Client: The target is a Ubiquitin 3 binding protein But2 C-terminal domain-containing protein from Daldinia: MKFLSYTAFGALLATTTLAQDISGSGQIHVVKSSNLQDALPENTIGCLNAQGLFTETDCATFTIRDPKPLTLFLSSETGSCTFQDSTQPANTDSVYGSRLHSHICREDYETKDVDAFYTLNGLDNFLCRGNLNCFYDVKIEPGDNATSLVWEFAWGSQQRDVAEGHTMVMWYWSKV

The starting minibinder is: SRLEKIADSVVKRVRALFKSDDENGRIAKEMIEQFIYQIRKSADPEEARRLARKFAKNLDEEARDFVESLLD

Here is the predicted structure of the unmutated complex.
């Protein structure tokens, strides 16, 4: 093996130990949590598949392209991932999220700045979006091979949690 | 604490937005509202107020006043 490994790159590796390892390839584990304090990767209830849907069995490998602290762009083998595809189902059970479209990864989508994820110190490897939105909303479909739509979480004075039958979750990057 | 580490990250994001313009002022207020909501979900009322004021200490006067308005 040829790693003599130029130890000058040890300094680059030191930067990867600062908090989080968000680069490269990984799975997105879907973690049940309704608050930031209690978010633990051990509370994983499923993962995302190659289309960016929730599943319990068919975890895809995702790639984060050109990682920078505030601009993490997600893709799978199917393509770039987004919540901005207006052809995807809206979250009609949500009072404040009823115009939000479900997550999708697709081949012909060109990534936009609004698609960026970021992480927060103290919330290592959990993916957040936009204006401090670190939670997602899923209506888990029953069945061995079921897939479920995932939305950004939205709340307000008349609905502070997900709708009945929905689960509030977070997304954890599990590097491979 | 974990919430205090998260608060430091949120402060940095809020301050970066205020450097841009008035539209970013609206975005910063939304982030403040979201973070105060998270504090209130994660702590009892007294601890939530303490954490919120500690968070606001690192913001400018307008943002601090906004946080105080959310605590009333």
């Amino acid at each position: 093996m040829k790693f003599l490994s130029y130890t000058a790159f040890g300094a680059l590796l030191a930067t990867t130990t600062l908090a989080q390892d968000i680069s490269g390839s990984g799975q997105i584990h879907v973690v049940k949590s309704s608050n930031l304090q209690d978010a633990l990767p051990e509370n994983t209830i499923g993962c995302l598949n190659a289309q960016g849907l929730f599943t319990e069995t068919d975890c895809a490998t995702f790639t984060i392209r050109d990682p920078k602290p505030l601009t993490l762009f997600l893709s799978s083998e199917t393509g770039s991932c987004t919540f901005q595809d207006s052809t995807q189902p809206a979250n009609t059970d949500s009072v404040y999220g009823s115009r939000l479209h479900s997550h999708i990864c697709r081949e012909d989508y060109e990534t936009k700045d609004v698609d960026a994820f970021y992480t927060l110190n103290g919330l290592d490897n959990f993916l957040c979006r936009g204006n401090l939105n670190c939670f997602y909303d899923v209506k888990i479909e029953p069945g061995d091979n079921a897939t479920s739509l995932v939305w950004e979480f939205a709340w307000g004075s008349q609905q502070r949690d997900v709708a009945e039958g929905h689960t509030m979750v977070m997304w954890y990057w599990s590097k491979v | 604490s974990r919430l205090e580490k998260i608060a430091d990250s949120v402060v940095k994001r809020v301050r970066a937005l205020f450097k841009s313009d008035d539209e970013n002022g609206r975005i910063a207020k939304e982030m403040i509202e979201q973070f105060i909501y998270q504090i209130r979900k994660s702590a009892d009322p007294e601890e939530a107020r303490r954490l919120a004021r500690k968070f606001a200490k690192n913001l400018d006067e307008e943002a601090r006043d906004f946080v105080e308005s959310l605590l009333d």

Consultant: Every structure and binding outcome here is a computational prediction, not a measurement.

Client: Binder I27, in helix 2, only grazes target N131. Weaker or stronger with I27L?

Consultant: Neither, as predicted, so the starting design remains our reference, the best so far. Leucine also just brushes N131, so exchanging these similar hydrophobes probably changes little.

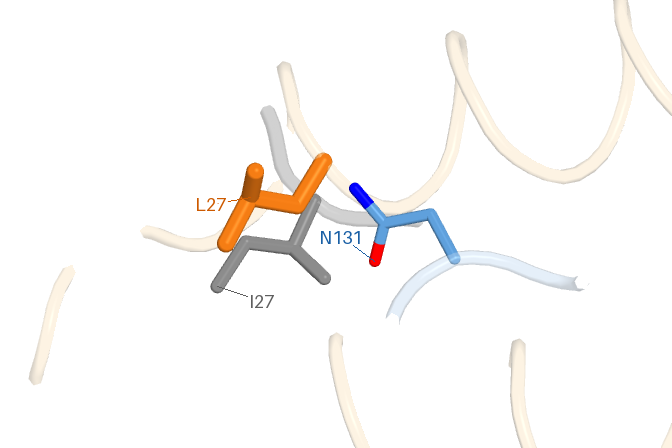
I27L beside target N131, with the old side chain gray, the new one orange and the target blue. Throughout, dashed lines are the polar contacts of just the one model drawn; the text counts only contacts that most of the models share.

Client: Binder K5 rests on target G122, S9 on L120 and the N121 backbone, and F35 on L132, while E33 skims W155. Would you expect K5R/S9R/E33F/F35R to help engagement?

Consultant: No, it should hinder it severely. No reliable pose emerges, so contacts cannot explain why. Placing charged arginines against target leucines may contribute.

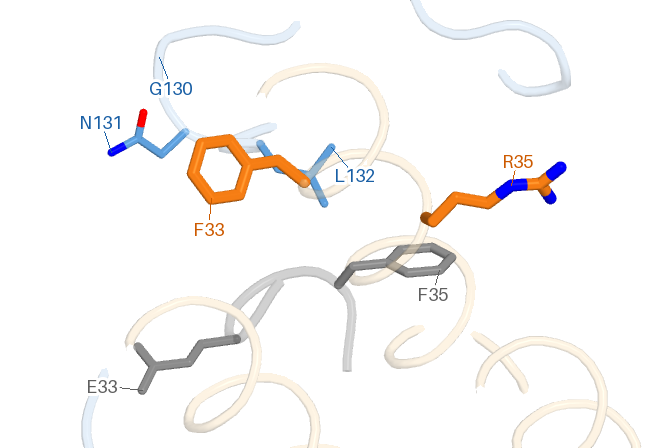
F35R and E33F overlaid on the reference pose, near target G130, N131 and L132.

Client: Binder R13 lies against target Y118, E30 hydrogen-bonds to N131, Q34 bonds to W155, and both Q34 and F35 touch L132. How does R13W/E30M/Q34G/F35P rank against the reference?

Consultant: The reference is predicted to bind far more strongly. The variant's placement is uncertain; adjacent glycine and proline plausibly disrupt helix 2.

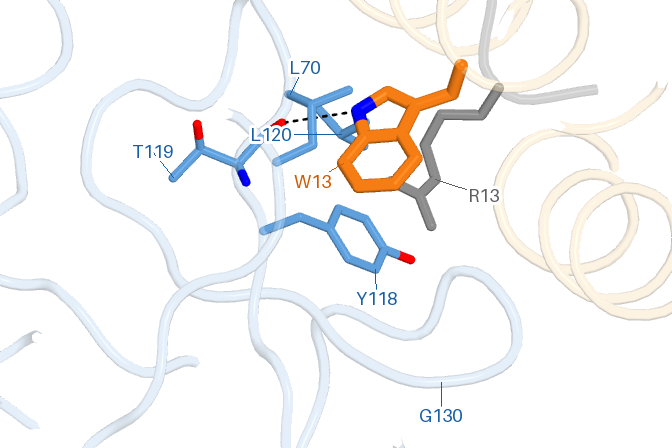
R13W near target L70, Y118 and L120.

Client: Can you tell me whether F35Y alone, at the ring touching target L132, improves affinity?

Consultant: No, predicted affinity is steady. Tyrosine keeps the L132 contact, suggesting either aromatic ring serves. Binder R2 and L3 add hydrogen bonds to target L36 and Q37 respectively, without evident benefit.

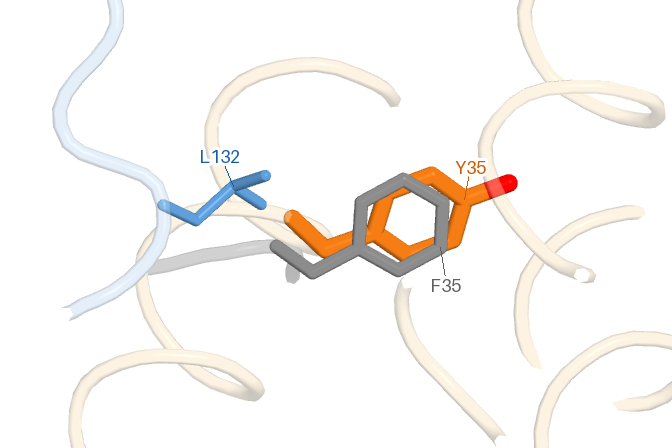
F35Y beside target L132.

Client: Binder K5, in helix 1, leans on target G122. Weaker or stronger with K5N?

Consultant: Neither, by prediction. Asparagine hardly reaches target N121 and G122. Elsewhere, binder Q38 gains contact with target N35 and K41 a hydrogen bond to S34, while Y37 loses its bond to the R160 backbone. The lysine at position 5 seems dispensable.

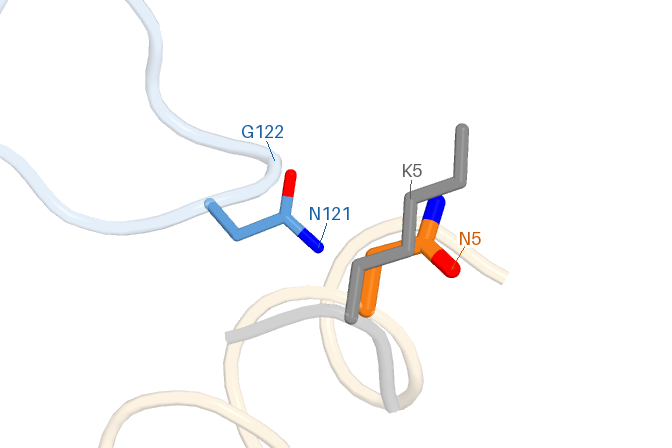
K5N beside target N121 and G122.

Client: Binder L3 and S42 touch target Q37, and I27 grazes N131. Binder I6 nestles against target L36, G122 and L123, with a backbone hydrogen bond to N121. Should L3R/I6L/I27E/S42H help engagement?

Consultant: No, it should hinder it greatly, and no dependable complex is predicted. Reshaping position 6 or crowding target Q37 could be responsible, but the effects cannot be separated.

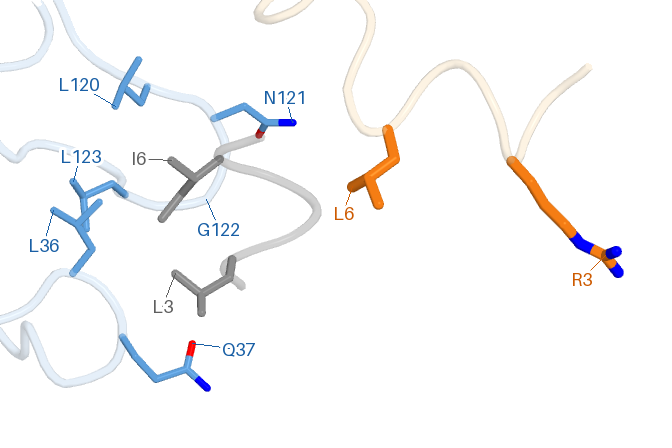
I6L and L3R overlaid on the reference pose, near target L36, Q37, G122 and L123.

Client: Binder Y37 lies against target W155 and R160, bonding to the latter's backbone. Binder L3 meets target Q37, while I27 skims N131 and E30 bonds to it. Which binds more strongly, L3Q/I27L/E30M/Y37F or the reference?

Consultant: The reference, by a wide predicted margin. The variant has no trustworthy pose. Since I27L alone is neutral, suspicion falls on the others, perhaps on losing the hydrogen-bonding groups of E30 and Y37.

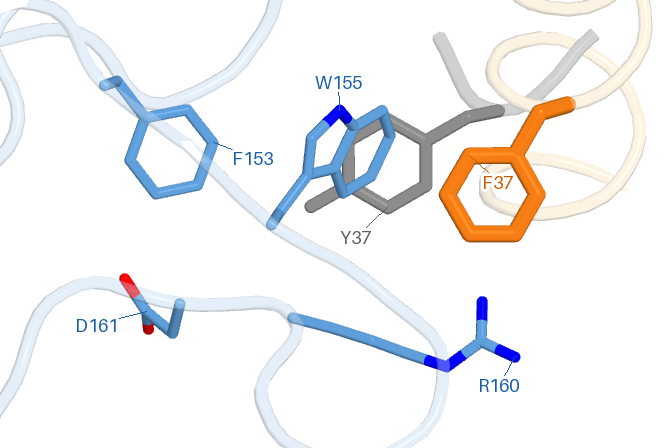
Y37F near target W155 and R160.

Client: Binder R2, at the start of helix 1, hydrogen-bonds to the backbone of target Q37, A39 and G122. Does R2I improve affinity?

Consultant: No, predicted affinity drops. Isoleucine touches target L36 and Q37, bonding to Q37 only through its own backbone. Binder L3 gains contacts there, but I6 loses its L36 contact and N121 bond. Arginine probably bridges the target's loops in a way a short nonpolar side chain cannot.

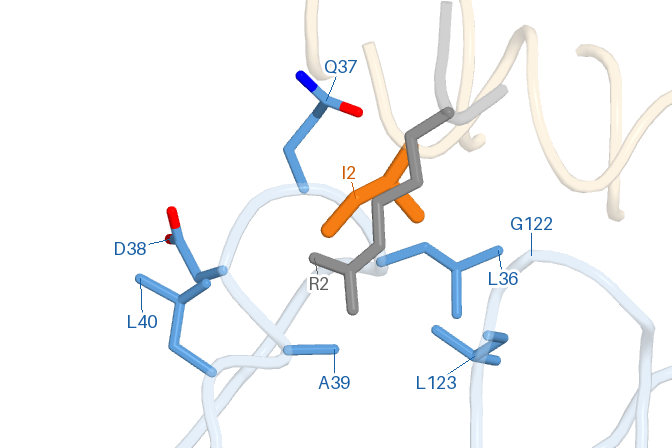
R2I near target L36, Q37, A39 and G122.

Client: Binder Q34, in helix 2, touches target L132 and W155 and hydrogen-bonds to the latter. Weaker or stronger with Q34R?

Consultant: Stronger, as modelled, and this becomes the reference. Arginine keeps both packing contacts but bonds to the target's N131 backbone instead, while binder Y37 loses its bond to target R160. The longer side chain likely reaches a backbone carbonyl while still covering hydrophobic surface.

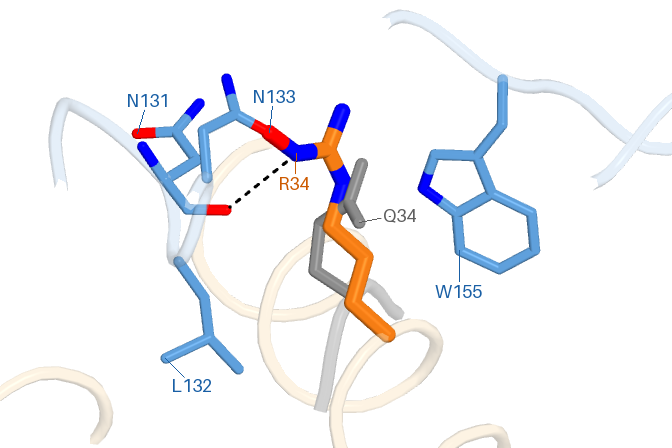
Q34R among target N131, L132, N133 and W155.

Client: Binder I27 now rests against target N131. Would you expect I27R to help engagement?

Consultant: Yes, it should help, and it joins Q34R in the reference. Arginine keeps that contact and adds a hydrogen bond to N131. This polar amide apparently favors a donor, which neither isoleucine nor leucine offers.

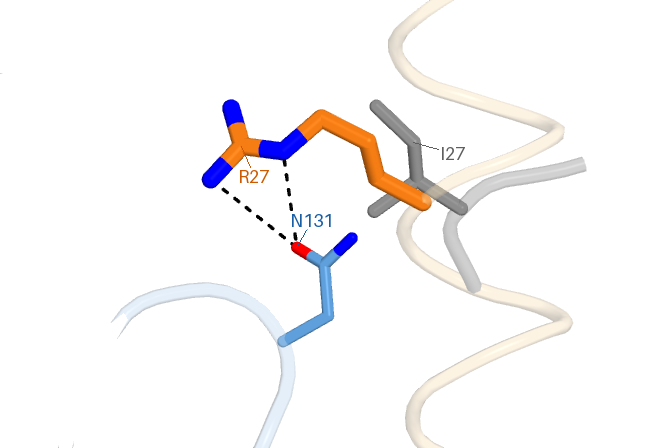
I27R beside target N131.

Client: Binder R2 bonds to target Q37, A39 and G122, R27 to N131, and K41 to the S34 backbone. K41 also touches target N35, and binder F35 meets L132. Rank R2H/R27I/F35L/K41M against the reference.

Consultant: The reference is predicted to be far stronger. Histidine still touches target Q37 but bonds only to G122, and isoleucine meets N131 without bonding. Leucine and methionine scarcely reach target L132 and N35 respectively. Undoing I27R probably hurts, compounded by the other lost bonds and thinner packing.

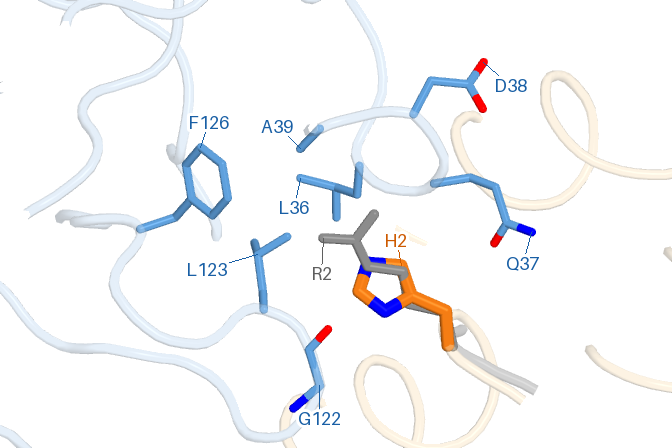
R2H near target Q37, A39 and G122.

Client: Binder K5 touches target G122, and V10 touches L132. Binder E30 and R34 bond to target N131, with R34 also against L132, N133 and W155. Does K5Y/V10D/E30Y/R34I improve affinity?

Consultant: No, predicted affinity drops sharply, leaving no credible pose to inspect. Putting aspartate against a leucine and removing the helpful R34 are both plausible causes.

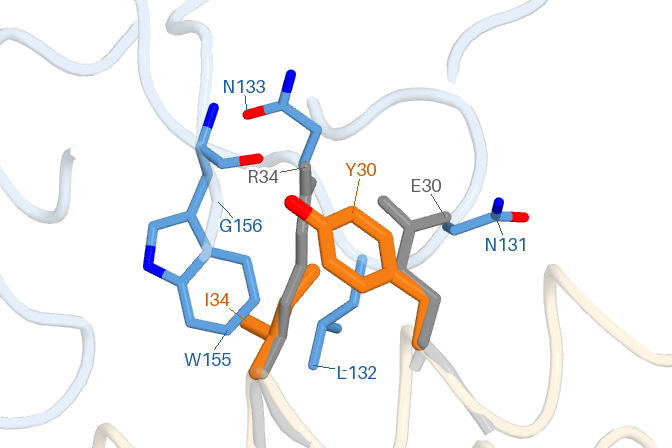
R34I and E30Y overlaid on the reference pose, near target N131, L132, N133 and W155.

Client: Binder L17 has no consistent target contact. Binder F35 meets target L132, K41 meets S34 and N35, and S42 meets Q37. Weaker or stronger with L17A/F35W/K41L/S42V?

Consultant: Stronger, by prediction, so all four enter the reference. Tryptophan spans target L36 and L132, leucine keeps N35 but gives up the S34 bond, and valine keeps Q37. Alanine makes no lasting contact. Binder R34 gains a bond to target N133, while R2 loses its packing against G122. Broader hydrophobic coverage may explain the gain, though no single substitution can take the credit.

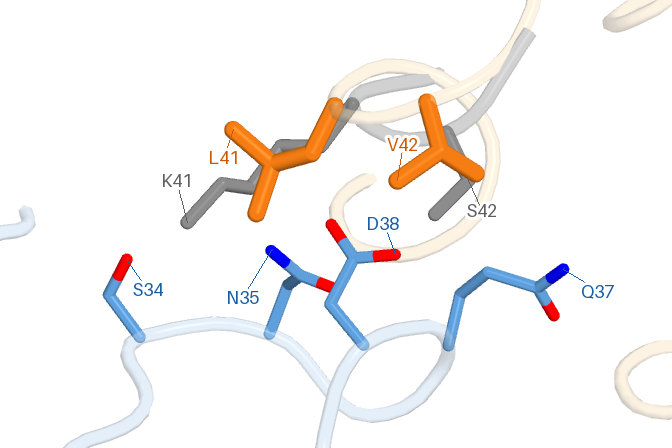
S42V and K41L near target S34, N35, Q37 and D38.

Client: Binder K5 now only brushes target N121 and G122. Should K5R help engagement?

Consultant: No, predicted engagement seems unaffected, so the reference stands. Arginine is just as peripheral, which probably explains it. Binder E33 gains contact with target W155, while R34 loses its N133 bond.

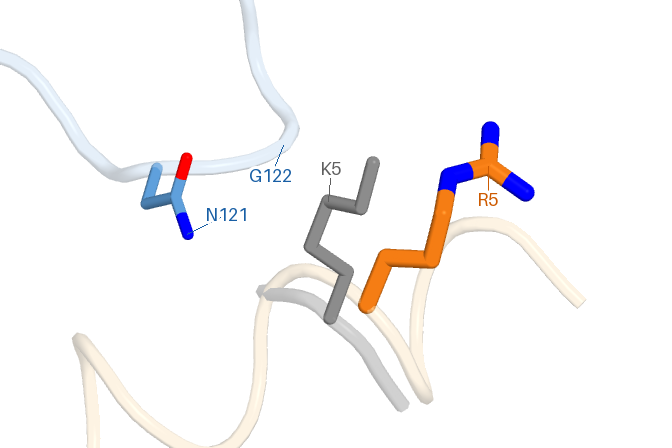
K5R beside target N121 and G122.

Client: Binder K5 skims target N121 and G122, R13 touches Y118, E30 bonds to N131, and M31 covers N131 and L132. How does K5E/R13H/E30D/M31P rank against the reference?

Consultant: The reference is expected to bind more strongly. Glutamate touches target G122, and histidine keeps Y118 while bonding to the G130 and L132 backbones. However, aspartate hardly reaches N131, and proline retains only N131. Binder R27 also loses its packing against target N131, and R34 its N133 bond. A shorter acid and a proline within helix 2 likely outweigh the gains.

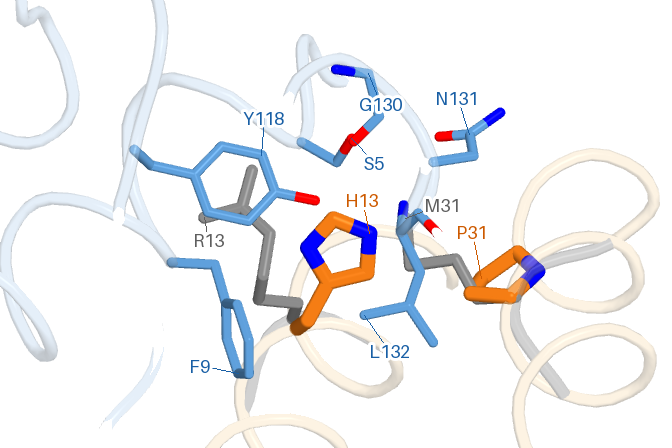
R13H and M31P near target Y118, G130, N131 and L132, with the reference overlaid on the variant's pose.

Client: Which design is best overall?

Consultant: The one carrying L17A/I27R/Q34R/F35W/K41L/S42V, which has a confidently modelled interface and is predicted to bind far better than the start: SRLEKIADSVVKRVRAAFKSDDENGRRAKEMIERWIYQIRLVADPEEARRLARKFAKNLDEEARDFVESLLD

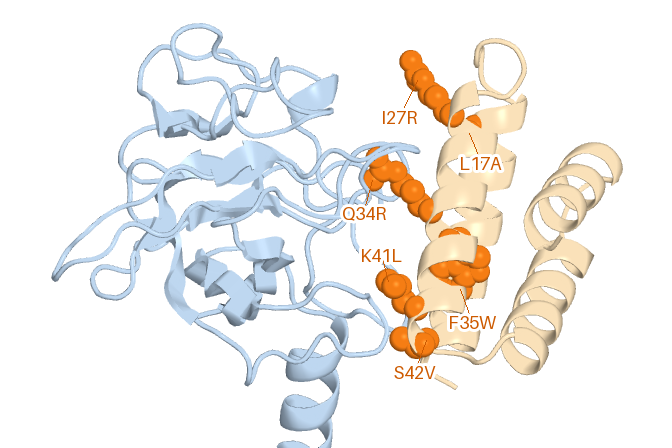
The final complex, with the target pale blue, the binder pale orange and the substituted side chains as orange spheres.

Client: What does this target want from a binder?

Consultant: The predictions favor two helices that cover hydrophobic residues in the target's loops and hydrogen-bond to the polar groups nearby. Single substitutions support arginine at binder position 2, bridging loop backbones, and at 27 and 34, beside target N131.

Binder position 35 appears to want an aromatic ring against target L132, with tryptophan favored in a combination that includes hydrophobic residues at 41 and 42. The modelled interface also rests on binder I6, V10 and M31 against target leucines, E30 bonding to target N131, and Y37 against target W155, though none is tested alone. Binder position 5 is tolerant.

The predictions disfavor a nonpolar replacement for R2. More tentatively, since these changes come in groups, they argue against proline or glycine within helix 2, charge at binder positions 10 or 35, and replacing E30.